# Mutating a nanobody against a bacterial HTH cro/C1-type domain-containing protein

The target, an HTH cro/C1-type domain-containing protein: MSEILREEFMAPLKISAYFLAKRIGVPTSRIQDILHDRRQVTIDTSIRLGRFFGVSERYFLNLQNDIDIRNAKQRKGKEYQRIQKYDSA

The starting nanobody, numbered sequentially along the chain: QVQLQESGGGLVQPGGSLRLSCAASGFTVSKAVMSWVRQAPGEGREWVSSIFRKVKYLYYDDSVKGRFTIARDNVKNTLYLLMDSLKSDDTAVYYCTTFTRDPETGRVSQVWGQGTQVTVSS

Every structure and binding outcome here is a computed prediction, with no laboratory measurement behind it.

## The CDR2 tyrosines

What happens when Y59N puts a small amide in place of an aromatic ring in the binder's CDR2? The mutation is predicted to diminish binding greatly. Binder Tyr59 lies against the target's own Tyr59, Asn62 and Leu63, whereas the asparagine mutant cannot be placed reliably. This helical surface probably needs a broad side chain to cover it. The starting design remains the incumbent, the best so far.

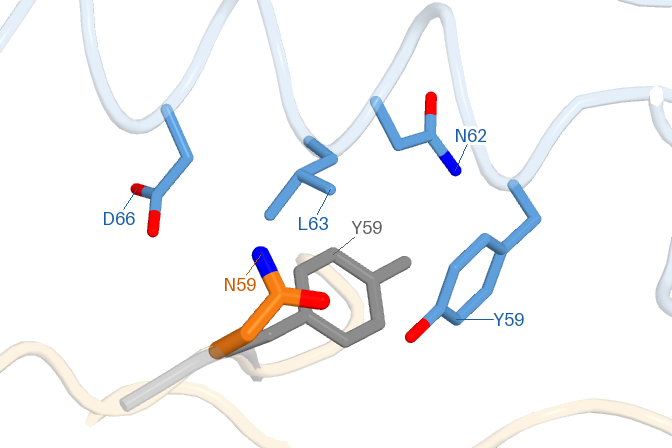
Y59N overlaid on the earlier pose, with the old side chain gray, the new one orange, and target Tyr59, Asn62, Leu63 and Asp66 blue. Dashes in these pictures mark polar contacts in a single prediction; some don't hold up in repeat predictions, and the text doesn't count them.

How does the binder fare with Y57L in CDR2 and R107E in CDR3? Computed binding is about the same, and neither mutation is kept. Binder Tyr57 touches target Leu63, Asp66, Ile67 and Arg70 and hydrogen-bonds to Asp66. Leucine holds on to just the hydrophobic partners, Leu63 and Ile67, which may be the ones that matter. Position 107 makes no lasting contact with either charge.

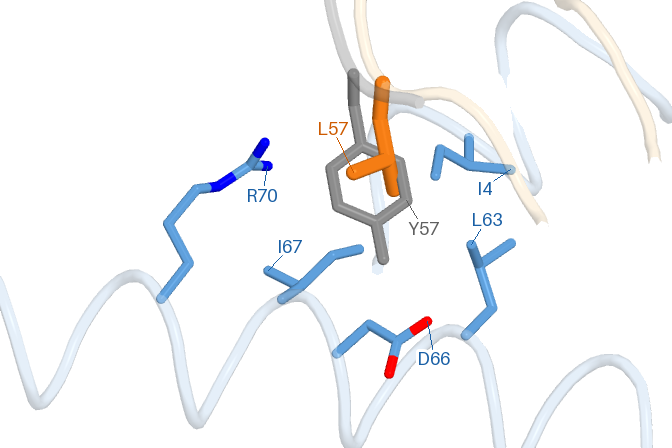
Y57L beside target Ile4, Leu63, Asp66, Ile67 and Arg70.

Can a long, positive side chain stand in for the ring, as in Y59R? This is computed to be highly unfavorable. The tyrosine's packing against the target helix gives way to an uncertain binding mode, which suggests that length cannot replace a flat, rigid face.

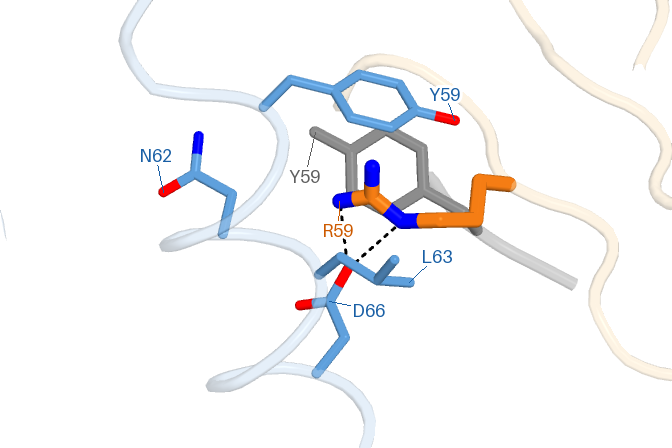
Y59R with target Tyr59, Asn62, Leu63 and Asp66.

What about pairing K54R with Y59V, both in CDR2? The pair is predicted to diminish binding. Binder Arg54 preserves lysine's salt bridge to target Glu7 and its backbone hydrogen bond to Glu8, but Val59 reaches only target Tyr59. Binder Ser50 also loses its hydrogen bond to that tyrosine, and binder Lys65 its salt bridge to target Asp66. Despite some new packing on target Phe9, these losses point to the valine as the likelier cause.

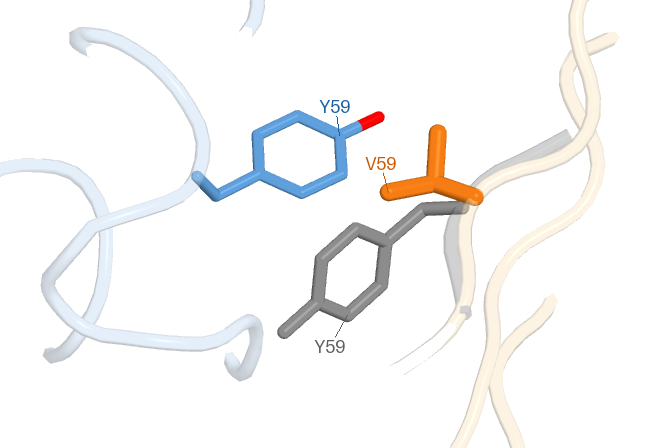
Y59V near target Tyr59, with the old binder overlaid on the new pose.

## Around the target's first helix

Does a hydroxyl at CDR2 position 55, through V55T, make a difference? Predicted binding hardly moves, so valine stays. Threonine keeps the contacts with target Glu3 and Glu8 and adds a hydrogen bond to Glu8, but lets go of Ile4. The polar gain may offset the hydrophobic loss.

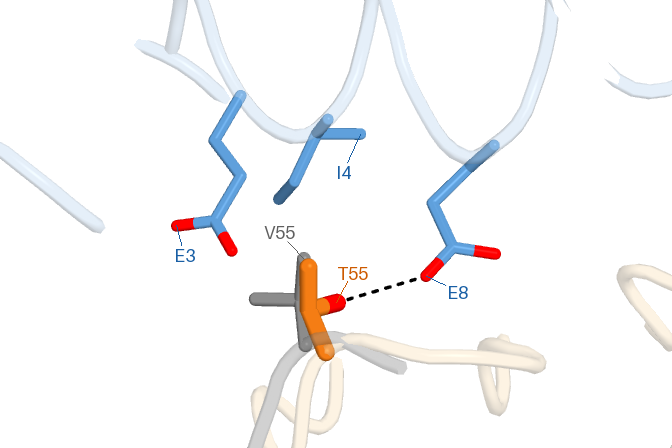
V55T beside target Glu3, Ile4 and Glu8.

What if K54R comes with S109G in CDR3? This mutant is predicted to boost binding and becomes the incumbent. The contacts do not explain why: binder Arg54 makes the same bonds to target Glu7 and Glu8 as lysine, and position 109 has no stable contact before or after. Neither mutation can take the credit alone.

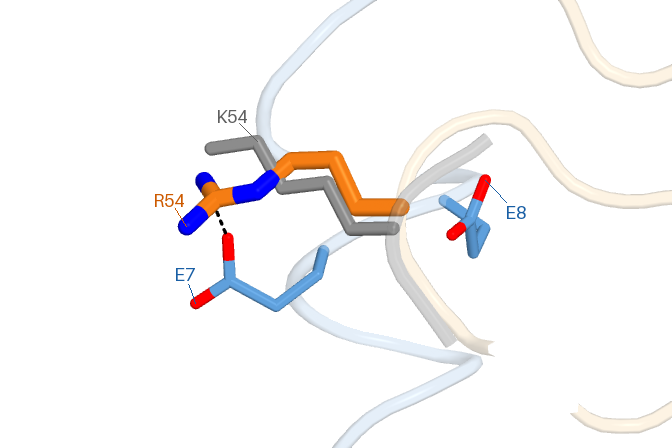
K54R with target Glu7 and Glu8.

How does a charge reversal in CDR2, R53E, play out? It is computed to be favorable and is carried forward. Binder Arg53 hydrogen-bonds to the backbone of target Glu7, bonds through its own backbone to Glu8, and rests on Pro12; glutamate only grazes Glu8. Meanwhile, binder Arg54 trades its Glu7 salt bridge for packing on Glu8 and Pro12, and binder Phe52 reaches target Phe9. Adding an acid beside an acidic helix would normally be costly, so the benefit may come from how the neighbors settle.

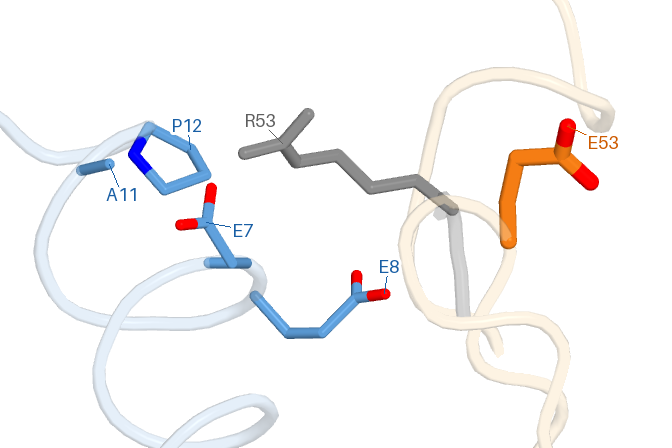
R53E near target Glu7, Glu8, Ala11 and Pro12.

And a charge reversal in CDR3, R101D? The prediction is essentially neutral, and arginine is retained. Binder Arg101 leans on target Lys14, bringing like charges together, while aspartate makes no persistent contact. Relief from repulsion and loss of packing may cancel.

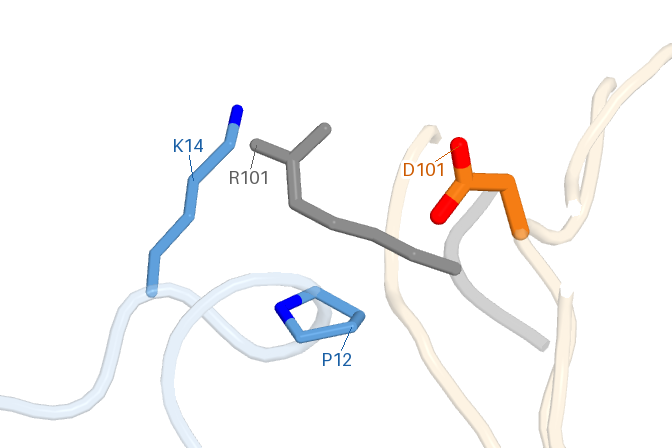
R101D near target Pro12 and Lys14.

## CDR2 across the target's helices

What do F52V and V55K do together in CDR2? They are predicted to diminish binding sharply. In the incumbent, Phe52 nestles among target Ile4, Glu8, Phe9 and Leu63, and binder Val55 fits against Glu3, Ile4, Glu7 and Glu8. With one shrunk and the other lengthened and charged, no dependable complex emerges. Either change could be responsible.

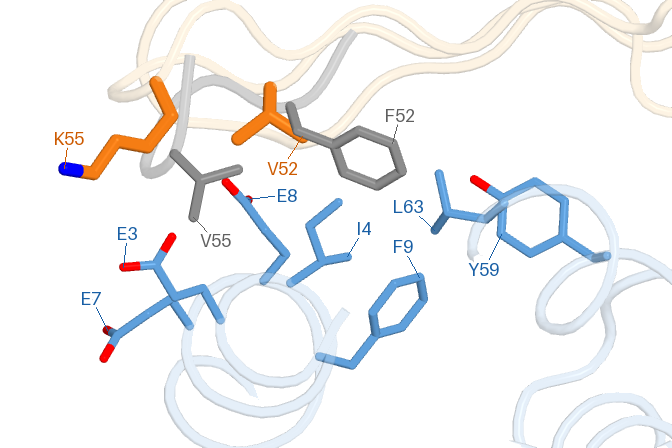
F52V and V55K overlaid on the earlier pose, with target Glu3, Ile4, Glu7, Glu8, Phe9, Tyr59 and Leu63.

What does F52V do by itself? It too is computed to be strongly unfavorable. Valine still meets target Glu8 and Phe9 but misses Ile4 and Leu63. The binder shifts, and its Trp47 and Ser50 lose their packing and hydrogen bond, respectively, with target Tyr59. The phenyl ring appears to set the binder's orientation by bridging the helices.

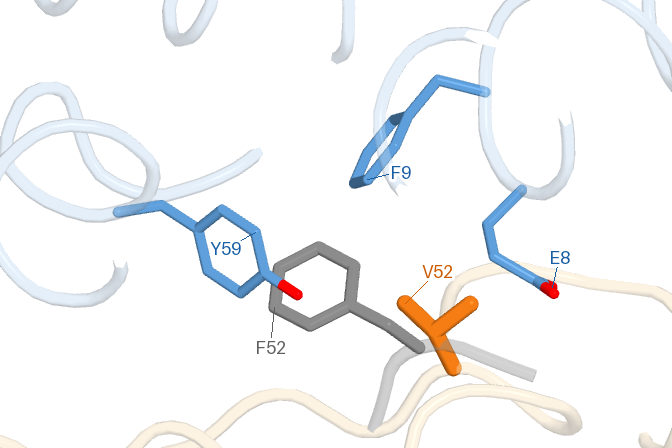
F52V with target Glu8, Phe9 and Tyr59, the old binder overlaid on the new pose.

Does the extra methyl group of S50T matter in CDR2? Computed binding stays level, and serine remains. Either hydroxyl hydrogen-bonds to target Tyr59, which probably explains the tolerance, even though CDR3 gives up contacts with target Val55 and Lys14.

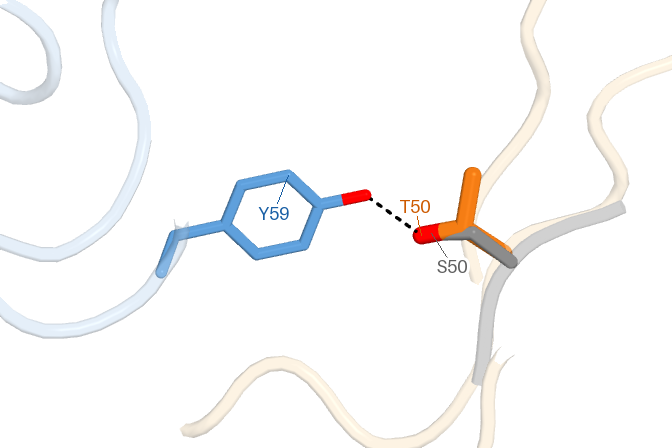
S50T beside target Tyr59.

How is an aromatic ring received at position 55, in V55Y? A large drop in binding is predicted. Tyrosine maintains neither valine's packing on the first helix nor its backbone hydrogen bond to target Glu8. Binder Arg54 also stops packing on Glu8 and Pro12, and binder Glu53 ends up near the like-charged Glu8. Since threonine is tolerated here, bulk is the likely problem.

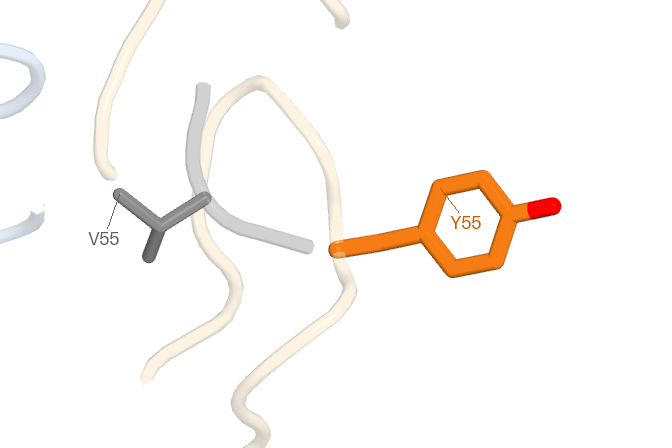
V55Y with the old binder overlaid on the new pose and no target residue near enough to draw.

What comes of combining S35Y in CDR1 with R54I in CDR2? The combination is computed to be unfavorable. Where binder Ser35 only brushes target Tyr59, the new ring contacts target Phe9, Val55 and Tyr59. Binder Ile54 keeps the backbone bond to Glu8 and touches Glu7, but loses Pro12, and binder Phe99 leaves target Phe9. Added contacts evidently need not help, though the cost cannot be assigned to either mutation.

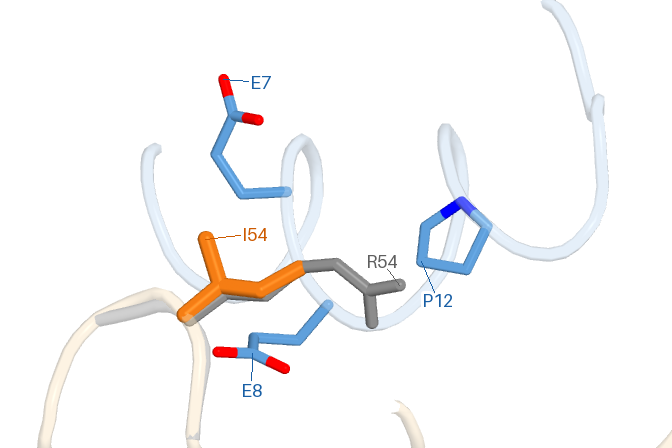
R54I with target Glu7, Glu8 and Pro12.

How does Y59V behave alone in the current incumbent? It is predicted to diminish binding severely. Binder Tyr59 now spans target Tyr59, Asn62, Leu63 and Asp66, and the valine mutant finds no well-defined position. Hydrophobic character without the ring's reach seems insufficient.

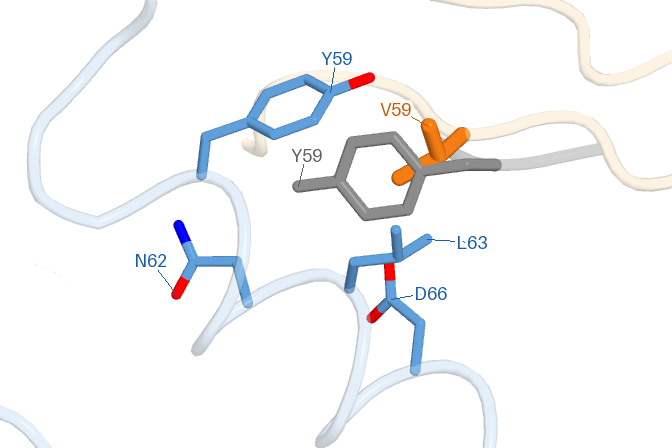
Y59V with target Tyr59, Asn62, Leu63 and Asp66.

## The loops around the target's aromatic residues

What follows when F99P puts proline into CDR3? The mutation is predicted to boost binding, making this mutant the incumbent. Binder Phe99 contacts target Phe9, Phe53 and Val55; proline keeps only Phe9. Further along the loop, however, binder Arg101 gains a hydrogen bond to the backbone of target Lys14, and binder Val108 moves from target Leu13 onto target Phe52 and Phe53. Proline restricts the backbone and may favor a loop shape that fits better overall.

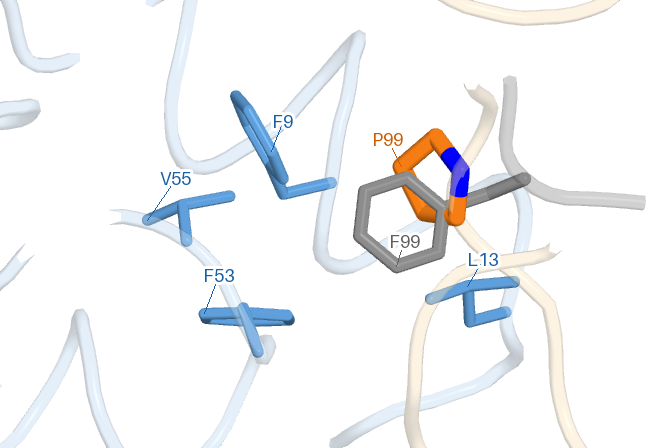
F99P near target Phe9, Leu13, Phe53 and Val55.

Does returning to lysine with R54K change anything? Predicted binding is much the same, so arginine stays. Lysine misses target Pro12 but preserves the packing on Glu7 and Glu8 and the backbone bond to Glu8. Either long, basic side chain seems to serve here.

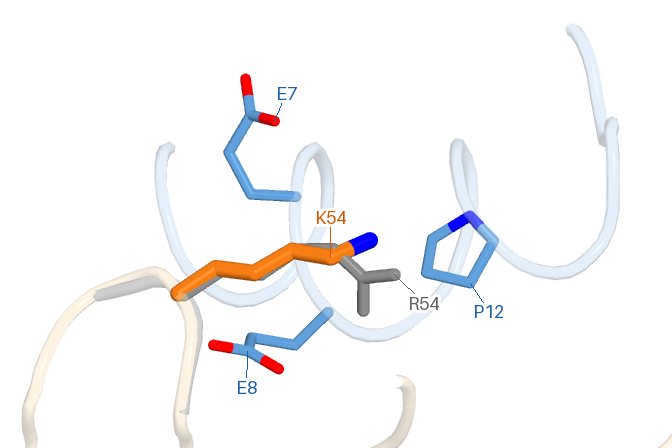
R54K beside target Glu7, Glu8 and Pro12.

What does lysine do at position 59, in Y59K? The computed effect is very unfavorable. The tyrosine's contacts from target Tyr59 to Asp66 give way to a complex that cannot be modelled with confidence. Although Asp66 offers an opposite charge, a flexible cation apparently cannot make up for the ring.

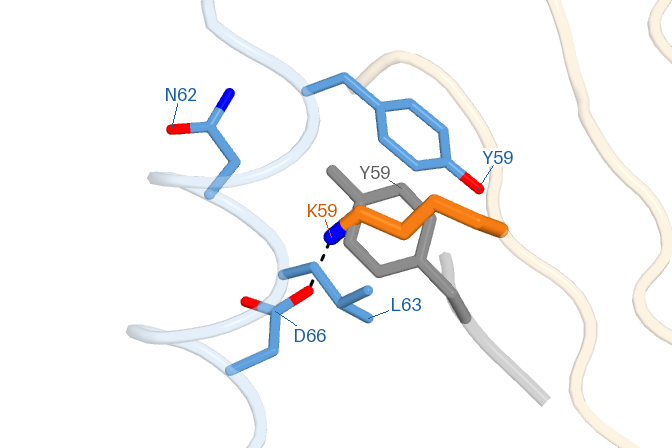
Y59K with target Tyr59, Asn62, Leu63 and Asp66.

How does a longer hydrophobic side chain fare in CDR1, with V33M? It leaves predicted binding about where it is and is not adopted. Binder Val33 touches target Phe9, and methionine extends to Glu8 as well, a contact that seems to add little.

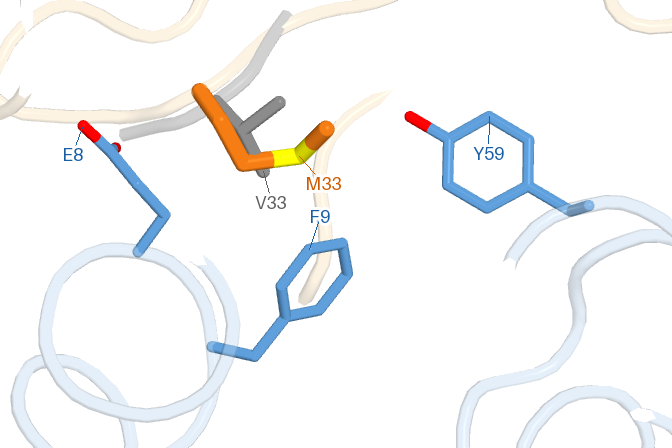
V33M near target Glu8, Phe9 and Tyr59.

What about a negative charge at position 59, through Y59D? This mutation is predicted to diminish binding greatly. Aspartate merely skims target Ser56 and Tyr59, and the binder changes position. Its Trp47 and Ser50 lose their interactions with target Tyr59, and its Phe52 leaves target Ile4; new contacts elsewhere do not compensate. Because neutral and positive replacements also fare poorly, the missing ring is a likelier explanation than charge alone.

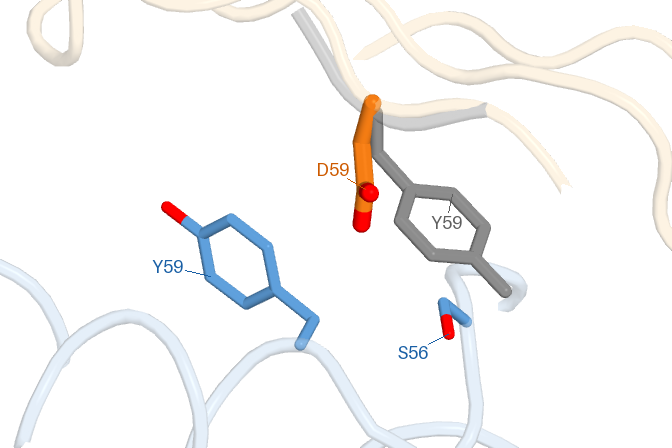
Y59D with target Ser56 and Tyr59, the old binder overlaid on the new pose.

## The whole interface

The best design carries R53E, K54R, F99P and S109G, and is predicted to bind far better than the start, with a confidently modelled interface: QVQLQESGGGLVQPGGSLRLSCAASGFTVSKAVMSWVRQAPGEGREWVSSIFERVKYLYYDDSVKGRFTIARDNVKNTLYLLMDSLKSDDTAVYYCTTPTRDPETGRVGQVWGQGTQVTVSS

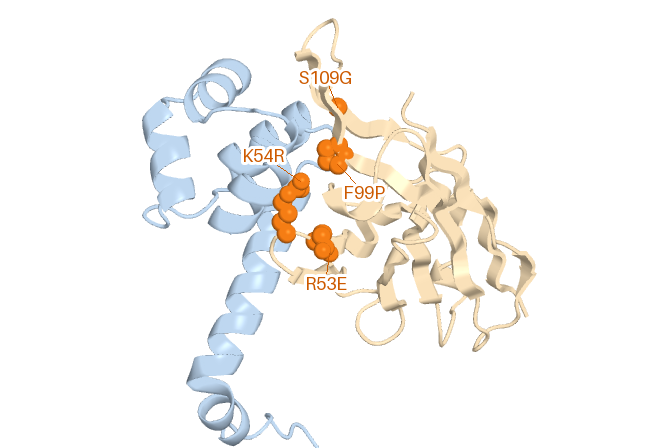
The final complex, with the target pale blue, the binder pale orange and side chains that differ from the start as orange spheres.

What does this target want from a binder? The predictions favor aromatic anchors in CDR2: Phe52 among target Ile4, Phe9 and Leu63, and Tyr59 along the helix running from target Tyr59 to Asp66. Binder Trp47 and a small hydroxyl side chain at position 50 also engage target Tyr59, while binder Lys65 pairs with Asp66.

Against the first helix, they favor a compact valine or threonine at binder position 55, arginine or lysine at 54, and glutamate over arginine at 53, with the backbone of this stretch bonding to target Glu8. In CDR3 they prefer proline to phenylalanine at 99, probably for its effect on the loop. Binder positions 33, 57 and 101 appear more forgiving of the changes tried.

The changes to avoid, by these predictions, are shrinking binder Phe52, putting a bulky ring at 55, combining S35Y with R54I, and exchanging binder Tyr59 for a small or charged side chain.